# Mutating a minibinder against a NUDIX domain protein

The surface this binder covers combines a short helical stretch with neighbouring loops and strands. It offers nonpolar patches of proline, alanine, leucine and isoleucine, bordered by basic side chains and backbone groups available for hydrogen bonding. It belongs to a NUDIX domain-containing protein from the bacterial candidate phyla.

Target sequence: MIIDNPEEVLDLVNEHDVVVGTILRAEVPQLAATSKGFVRAVGVFLQNSKKQLFVPARSLHKKLLPGAYDFSAAGHVASGQSYIEAAVQETAEELNIQLNTSSFRLIGTLAPLNGIPYFNHIFIVEYEETPLYNKEDFYKAEWLYPEELIESIKSGHPAKQVILPALKLL

Starting binder, 82 residues: MKTLGEFLEDLKDEGDDIASDVIRENEDASEDVKVDKLASALSEFAKKNNADVTEEVIRNLAKFIVAQMSMGDDFLSLFYDS

The predicted pose of the binder on its target:
């Protein structure tokens, strides 16, 4: 693909995650409103040898979910891109870590939820060092055991909606 | 009458205020209540703008917006938030 902005064109998929066309990113709200199909996304957790996950928290100046726990890296899948290629790209762009596809283990998929018009593939990457993250996007990041993360969320700490379902795939 | 696409363009101009007001005023409410309140506000906005959108489309759009505000997925959001 010649276009250097993959956010503009996405693959349109049916309820079986089969590509049936393309859609512009700007058209996703229209897609959601009409229930005419889905797009694709990835979520990545870095996990160290102690089995802790690298969990950033969204900047406090964000309008949407300030301070919320997030994946280590996440994003949508561009047209013609596989899920694992997107996971590699998002990890490189958001965490400044360039890894081979062999480093990524798919732990499961989340089907589109009510109001969320995308399939989400969840990956684990074994990685020991704390990545350099953008302080403008995240005000802190922690290595947390999954159990600690789950308990913090259940106790009221904000988190993106898909984090708990993703943790159940572990 | 305006198409769904034209309605969504109007909503980008004014919708952040509409959605933010609903979410702020119902911060402690369940997602179902937030969806109901937002759908009502979007229906009023659609009538104001003479939009050819059904109740089903409006409700689905309300679900999408509430979900996006719960997920913080700016790259798929109707309303950008940096």
């Amino acid at each position: 693909m010649i276009i250097d902005n993959p956010e503009e064109v996405l693959d349109l998929v049916n309820e079986h995650d089969v590509v049936v066309g393309t859609i512009l990113r700007a058209e996703v709200p229209q897609l959601a409103a009409t229930s005419k199909g889905f797009v694709r996304a990835v979520g990545v957790f870095l996990q160290n040898s102690k089995k802790q996950l690298f969990v950033p928290a969204r900047s406090l100046h964000k309008k949407l979910l300030p301070g919320a726990y997030d994946f280590s890296a996440a994003g949508h899948v561009a047209s013609g891109q596989s899920y694992i290629e997107a996971a590699v790209q998002e990890t490189a762009e958001e965490l400044n870590i360039q890894l081979n596809t062999s480093s990524f283990r798919l732990i499961g998929t989340l089907a589109p939820l009510n109001g969320i018009p995308y399939f989400n593939h969840i990956f684990i990457v074994e990685y020991e060092e704390t990545p350099l993250y953008n302080k403008e996007d995240f005000y802190k990041a922690e290595w947390l055991y999954p159990e600690e993360l789950i308990e913090s969320i259940k106790s009221g700490h904000p988190a993106k909606q898909v984090i708990l379902p993703a943790l159940k795939l572990l | 009458m305006k198409t769904l696409g034209e309605f969504l363009e109007d909503l980008k101009d004014e919708g952040d205020d509409i959605a933010s007001d609903v979410i702020r005023e119902n911060e402690d409410a369940s997602e179902d209540v937030k969806v109901d309140k937002l759908a009502s506000a979007l229906s009023e906005f659609a009538k104001k703008n003479n939009a050819d959108v059904t109740e089903e489309v409006i409700r689905n759009l309300a679900k999408f917006i509430v979900a996006q505000m719960s997920m913080g997925d700016d790259f798929l959001s109707l309303f950008y938030d940096s």

Every structure here, and every rise, fall or tie in affinity, is computed rather than measured. Each mutant is built from and compared with the template, the best design so far. Mutations are always in the binder, and target residues are marked as such.

## Gln68Leu + Ser70Met

What do two nonpolar side chains do in helix 3?

Prediction: affinity decreases sharply. Gln68 only grazes the target, whereas Leu68 packs against target Ile116. Met70 keeps serine's backbone hydrogen bond to target Gln161 and adds packing there. Elsewhere, the binder loses contacts with target Asn114 and Arg25 and gains others. These exchanges do not explain so large a drop.

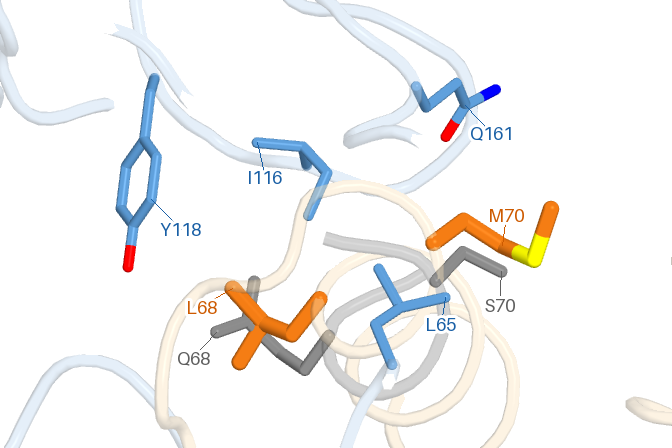
Ser70Met and Gln68Leu near target Ile116 and Gln161, with old side chains gray, new ones orange and target residues blue. In every panel, a dashed line is a polar contact in that particular model; the discussion ignores those that don't recur across predictions.

## Asp74Ile

Can isoleucine replace aspartate in the loop after helix 3?

Prediction: a large decrease in affinity. The backbone of Asp74 hydrogen-bonds to target Arg25, but Ile74 merely brushes target Lys160. The binder shifts, and Phe75 loses its own bond to that arginine. A branched, nonpolar residue may disfavor the loop shape that aspartate allows.

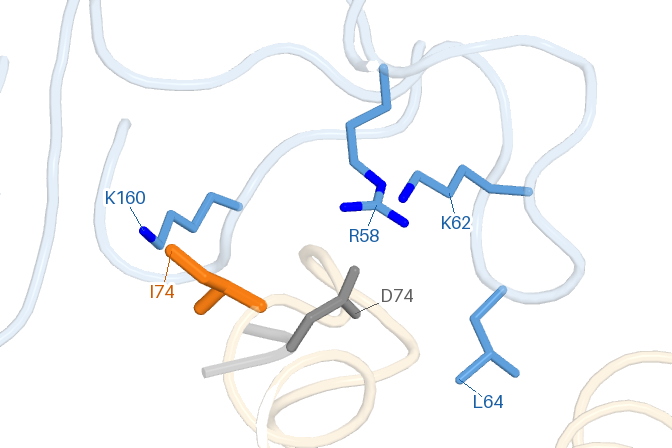
Asp74Ile with target Arg58, Lys62, Leu64 and Lys160.

## Leu8Lys + Phe64Met

What follows from lysine in helix 1 and methionine in helix 3?

Prediction: affinity decreases steeply, and no reliable binding arrangement emerges. In the template, Leu8 rests on target Pro29 and Gln30, while Phe64 covers target Pro29, Ala32 and Pro117. Adding a charge and removing a ring may both disrupt this largely nonpolar patch, but their effects cannot be separated.

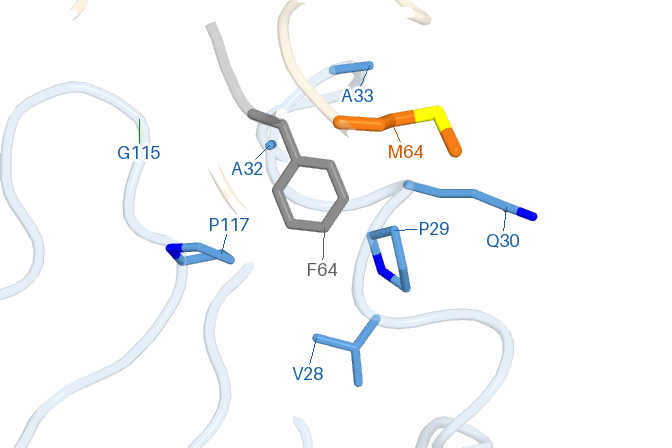
Phe64Met with target Val28, Pro29, Ala32 and Pro117.

## Leu4Ile + Met71Val

How do β-branched residues fare in helices 1 and 3?

Prediction: there is a large decrease in affinity. Ile4 retains leucine's contact with target Gln30. Met71 reaches target Ile116, Tyr118 and Val162, whereas Val71 makes only glancing contacts as the binder moves. Valine may be too short to fill the site and cannot compensate with side-chain hydrogen bonds.

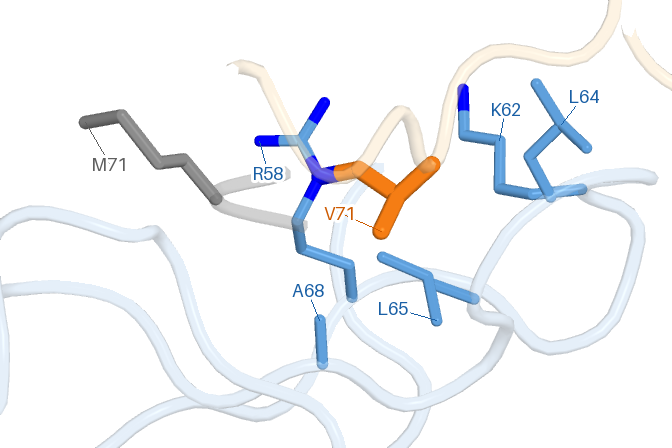
Met71Val near target Arg58, Leu65 and Ala68, with the old binder laid onto the new pose.

## Gln68Met

What does methionine alone do at this helix 3 position?

Prediction: affinity increases. Where glutamine hardly meets the target, Met68 packs against target Pro117, and binder Glu31 gains a hydrogen bond to target Gln161. A flexible, unbranched nonpolar chain plausibly suits the proline ring. The contacts with target Asn114 and Arg25 lost in the first mutant vanish here too, so they are unlikely to explain its decline. This mutant becomes the template.

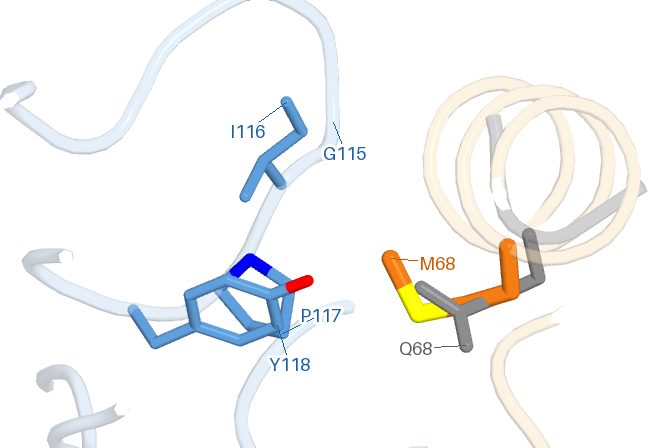
Gln68Met with target Ile116, Pro117 and Tyr118.

## Val57Glu + Asp81Leu

What happens when helix 3 gains a charge and the tail loses one?

Prediction: affinity is about unchanged. Position 57 only skims target Ala33 with either side chain. Asp81 packs against target Lys63, a contact that fades with leucine. Both positions appear peripheral, and the template stays.

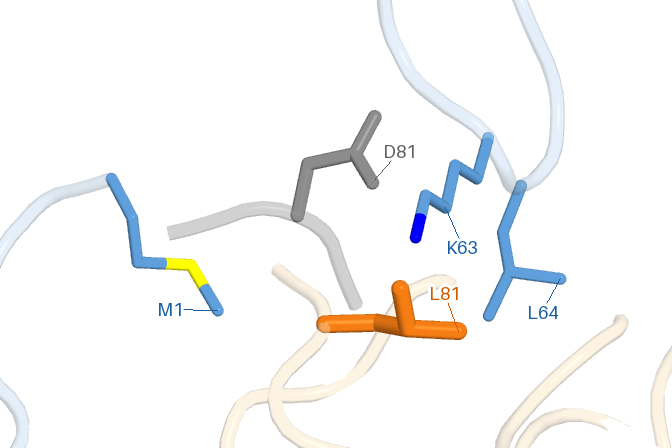
Asp81Leu near target Lys63 and Leu64, with the old binder laid onto the new pose.

## Ala67Phe + Met71Phe

How does the interface respond to two aromatic rings in helix 3?

Prediction: affinity decreases greatly. Ala67 lies against target Gly115, while Phe67 contacts target Ile116. Phe71 rests on target Lys160 and Gln161, giving up methionine's packing on target Ile116, Tyr118 and Val162 and its backbone bond to target Lys160. One or both rings may be too bulky for a close fit.

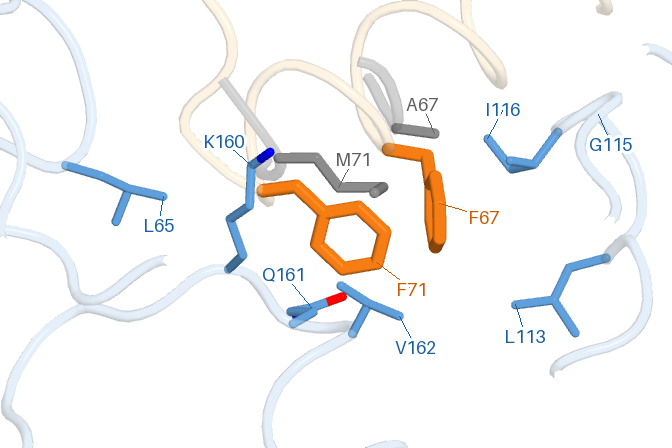
Met71Phe and Ala67Phe with target Gly115, Ile116, Lys160 and Gln161.

## Leu4Val + Asp74Lys

What comes of a shorter residue in helix 1 and a reversed charge in the loop?

Prediction: the decrease in affinity is large. Val4 still touches target Gln30. Asp74 has no persistent contact in this template, and Lys74 gains one with target Leu64, so contacts alone do not account for the result. The target's nearby lysines and arginines may favor aspartate over both lysine and isoleucine, although Leu4Val could also contribute.

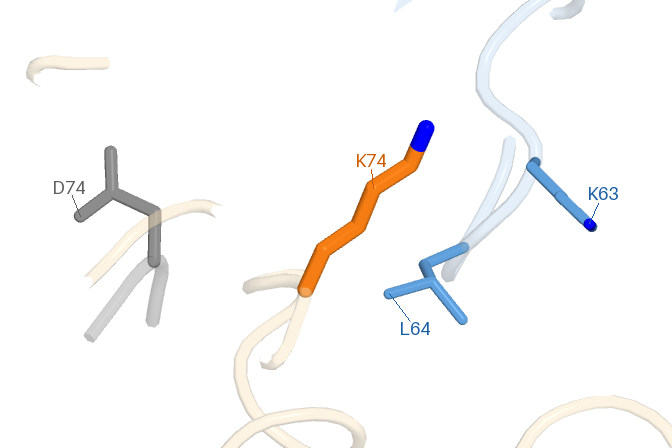
Asp74Lys near target Lys63 and Leu64, with the old binder laid onto the new pose.

## Met69Thr + Phe75Ile

What is the effect of smaller side chains in helices 3 and 4?

Prediction: affinity holds roughly level. Thr69 touches target Leu64 as methionine does. Ile75 keeps phenylalanine's contacts with target Arg25 and Val28 but loses target His76 and Tyr118. New packing by binder Met68, Asp73 and Leu76 may offset the losses. The template is retained.

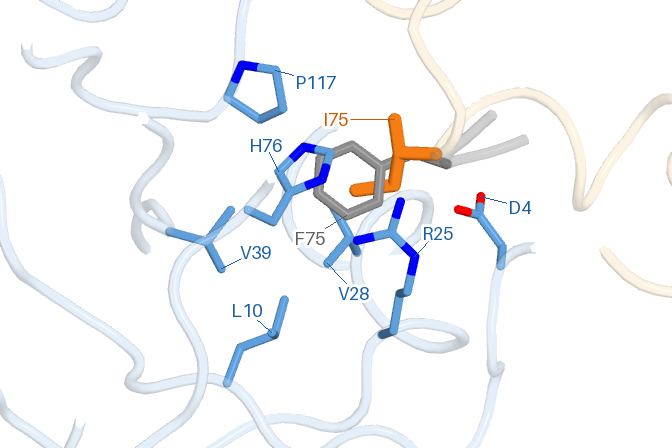
Phe75Ile with target Arg25, Val28 and His76.

## Phe64Ala + Met68Tyr

Can the aromatic ring move one turn along helix 3?

Prediction: affinity decreases drastically, with no dependable placement of the binder. In the template, Phe64 spans target Val28, Pro29, Ala32 and Pro117, and Met68 shares that last proline. Alanine probably leaves a gap that tyrosine cannot fill from its own position. Both mutants lacking Phe64 fare this way, though each carries a second mutation.

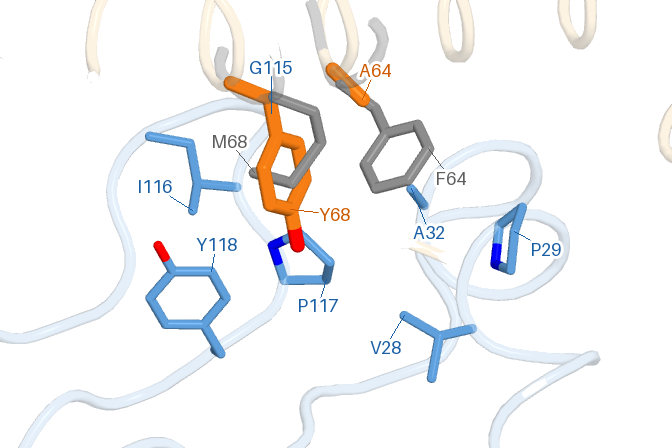
Phe64Ala and Met68Tyr with target Val28, Pro29, Ala32 and Pro117.

## Leu4His

How does histidine behave at the start of helix 1?

Prediction: affinity decreases. Leu4 packs against target Gln30, but His4 only brushes it and target Thr34. Binder Phe64 also loses target Val28, though other contacts form. The polar ring may fit less well than leucine. Isoleucine and valine keep the glutamine contact in mutants that also decline, so contact alone may not be enough.

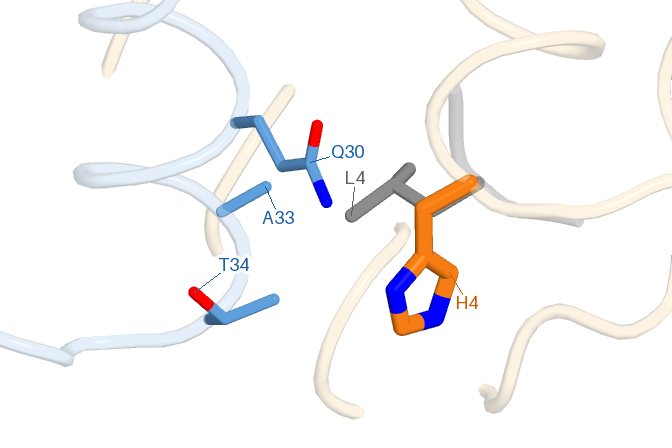
Leu4His with target Gln30, Ala33 and Thr34.

## Met71Asn + Asp81Leu

What do an amide at the end of helix 3 and a leucine in the tail bring?

Prediction: an increase in affinity. Asn71 gives up methionine's nonpolar packing, keeps the backbone bond to target Lys160, and adds hydrogen bonds to the backbone of target Gln161 and Val162. Leu81 loses aspartate's contact with target Lys63. Asp81Leu appeared earlier in a neutral pair, which points to Asn71 without isolating it. An amide can satisfy backbone groups as valine and phenylalanine side chains cannot. Both mutations enter the template.

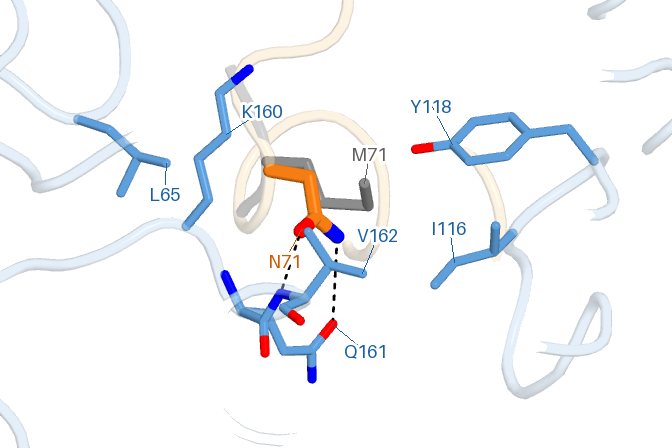
Met71Asn with target Tyr118, Lys160, Gln161 and Val162.

## Ser70Leu + Tyr80Gly

What results from enlarging a helix 3 residue and removing a side chain from the tail?

Prediction: affinity increases. Leu70 preserves serine's packing and backbone bond with target Gln161. Tyr80 scarcely reaches target Leu64, whereas Gly80 forms a backbone hydrogen bond with target Asn5, perhaps through added flexibility. Binder Asp17 also gains a salt bridge to target Lys63. The credit cannot be divided, and both mutations are carried forward.

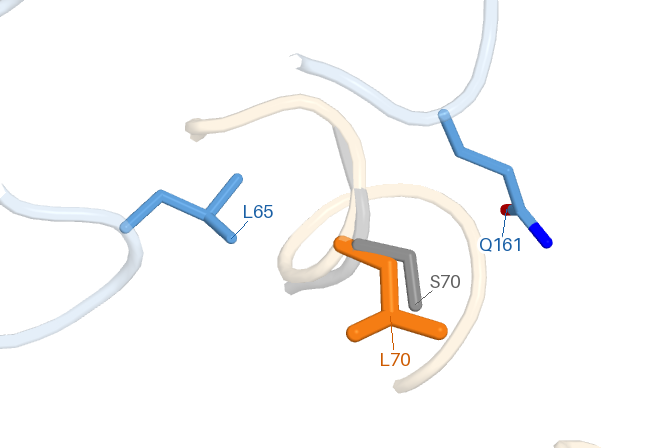
Ser70Leu with target Leu65 and Gln161.

## Leu8Ile + Asp16Arg

How does helix 1 take a leucine isomer and a charge reversal?

Prediction: no appreciable change in affinity. Ile8 adds target Pro29 to leucine's contact with target Gln30. Arg16 loses aspartate's salt bridge to target Lys63, and the bridge from binder Asp17 goes too. These bridges may be worth little, or new contacts may compensate. The template stands.

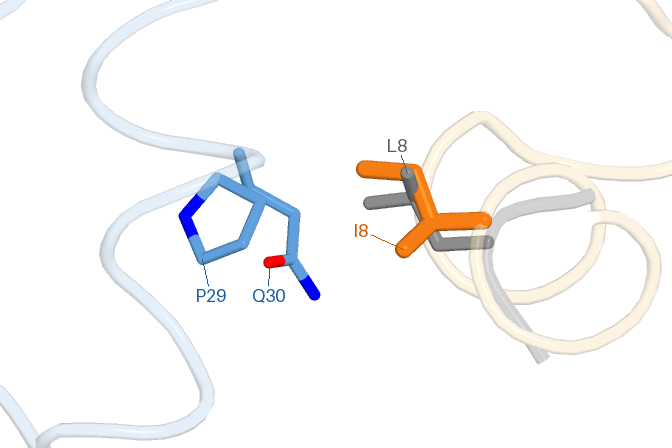
Leu8Ile with target Pro29 and Gln30.

## Glu31Arg + Ala67Gly

What do arginine in helix 2 and glycine in helix 3 change?

Prediction: affinity remains about the same. Arg31 keeps glutamate's hydrogen bond to target Gln161 and adds bonding and packing with target Asn114. Gly67 trades alanine's packing on target Gly115 and Ile116 for a backbone bond to target Gln161. Gains and losses seem to balance, and neither mutation is kept.

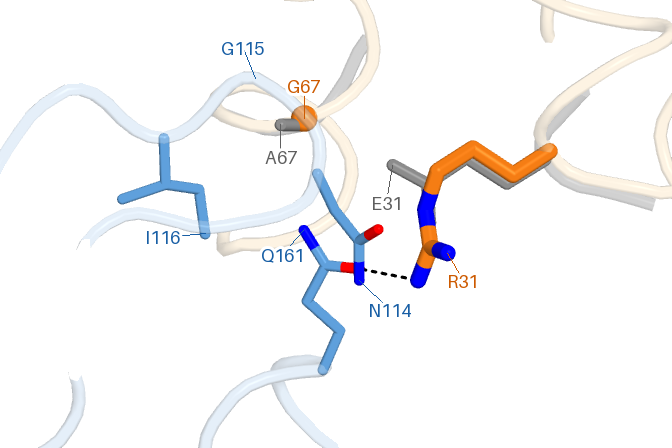
Ala67Gly and Glu31Arg with target Asn114, Gly115, Ile116 and Gln161.

## Ala67Gly + Gly80Tyr

What if glycine in helix 3 accompanies tyrosine in the tail?

Prediction: affinity decreases. Gly67 loses alanine's packing, this time without forming a hydrogen bond. Tyr80 loses glycine's backbone bond to target Asn5, and binder Asp17 and Ser77 release target Lys63 and Arg25. This fits a role for Gly80, though Ala67Gly may also carry a cost without Arg31.

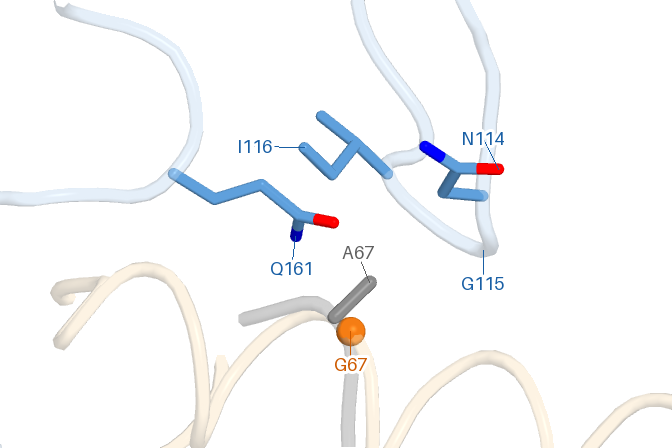
Ala67Gly with target Asn114, Gly115, Ile116 and Gln161.

## The resulting design

The best design carries Gln68Met + Ser70Leu + Met71Asn + Tyr80Gly + Asp81Leu. Its predicted affinity shows a large increase over the start, and its interface is modelled with confidence.

Final binder: MKTLGEFLEDLKDEGDDIASDVIRENEDASEDVKVDKLASALSEFAKKNNADVTEEVIRNLAKFIVAMMLNGDDFLSLFGLS

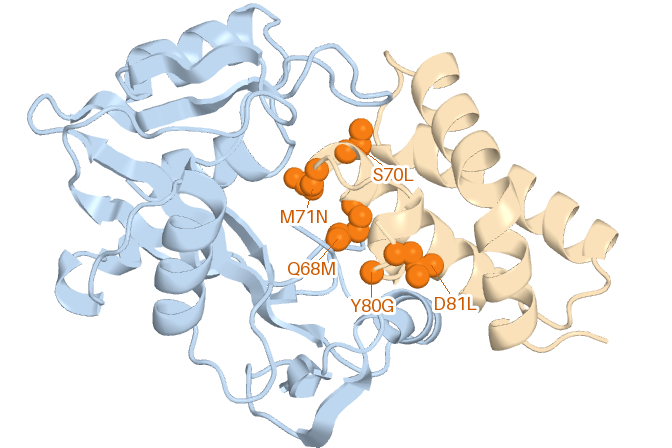
The whole final complex, with the target pale blue, the binder pale orange and side chains that differ from the start as orange spheres.

## What this target wants

The predictions favor an interface centred on binder helix 3. Aromatic Phe64 covers the target's patch of Val28, Pro29, Ala32 and Pro117. Small Ala67 fits against target Gly115 and Ile116, and flexible, nonpolar Met68 reaches target Pro117 and Tyr118. Leu70 packs on target Gln161, while the amide of Asn71 bonds to the adjoining backbone.

Around that core, they favor leucine at binder position 4, leucine or isoleucine at 8, aspartate at 74, and glycine at 80 for backbone bonding to target Asn5. Positions 16, 31, 57, 69, 75 and 81 appear more tolerant.

They argue against histidine at 4 and isoleucine at 74. On evidence from paired mutations only, they also discourage removing the ring at 64, adding rings at 67, 68 or 71, valine at 71, and lysine at 8 or 74.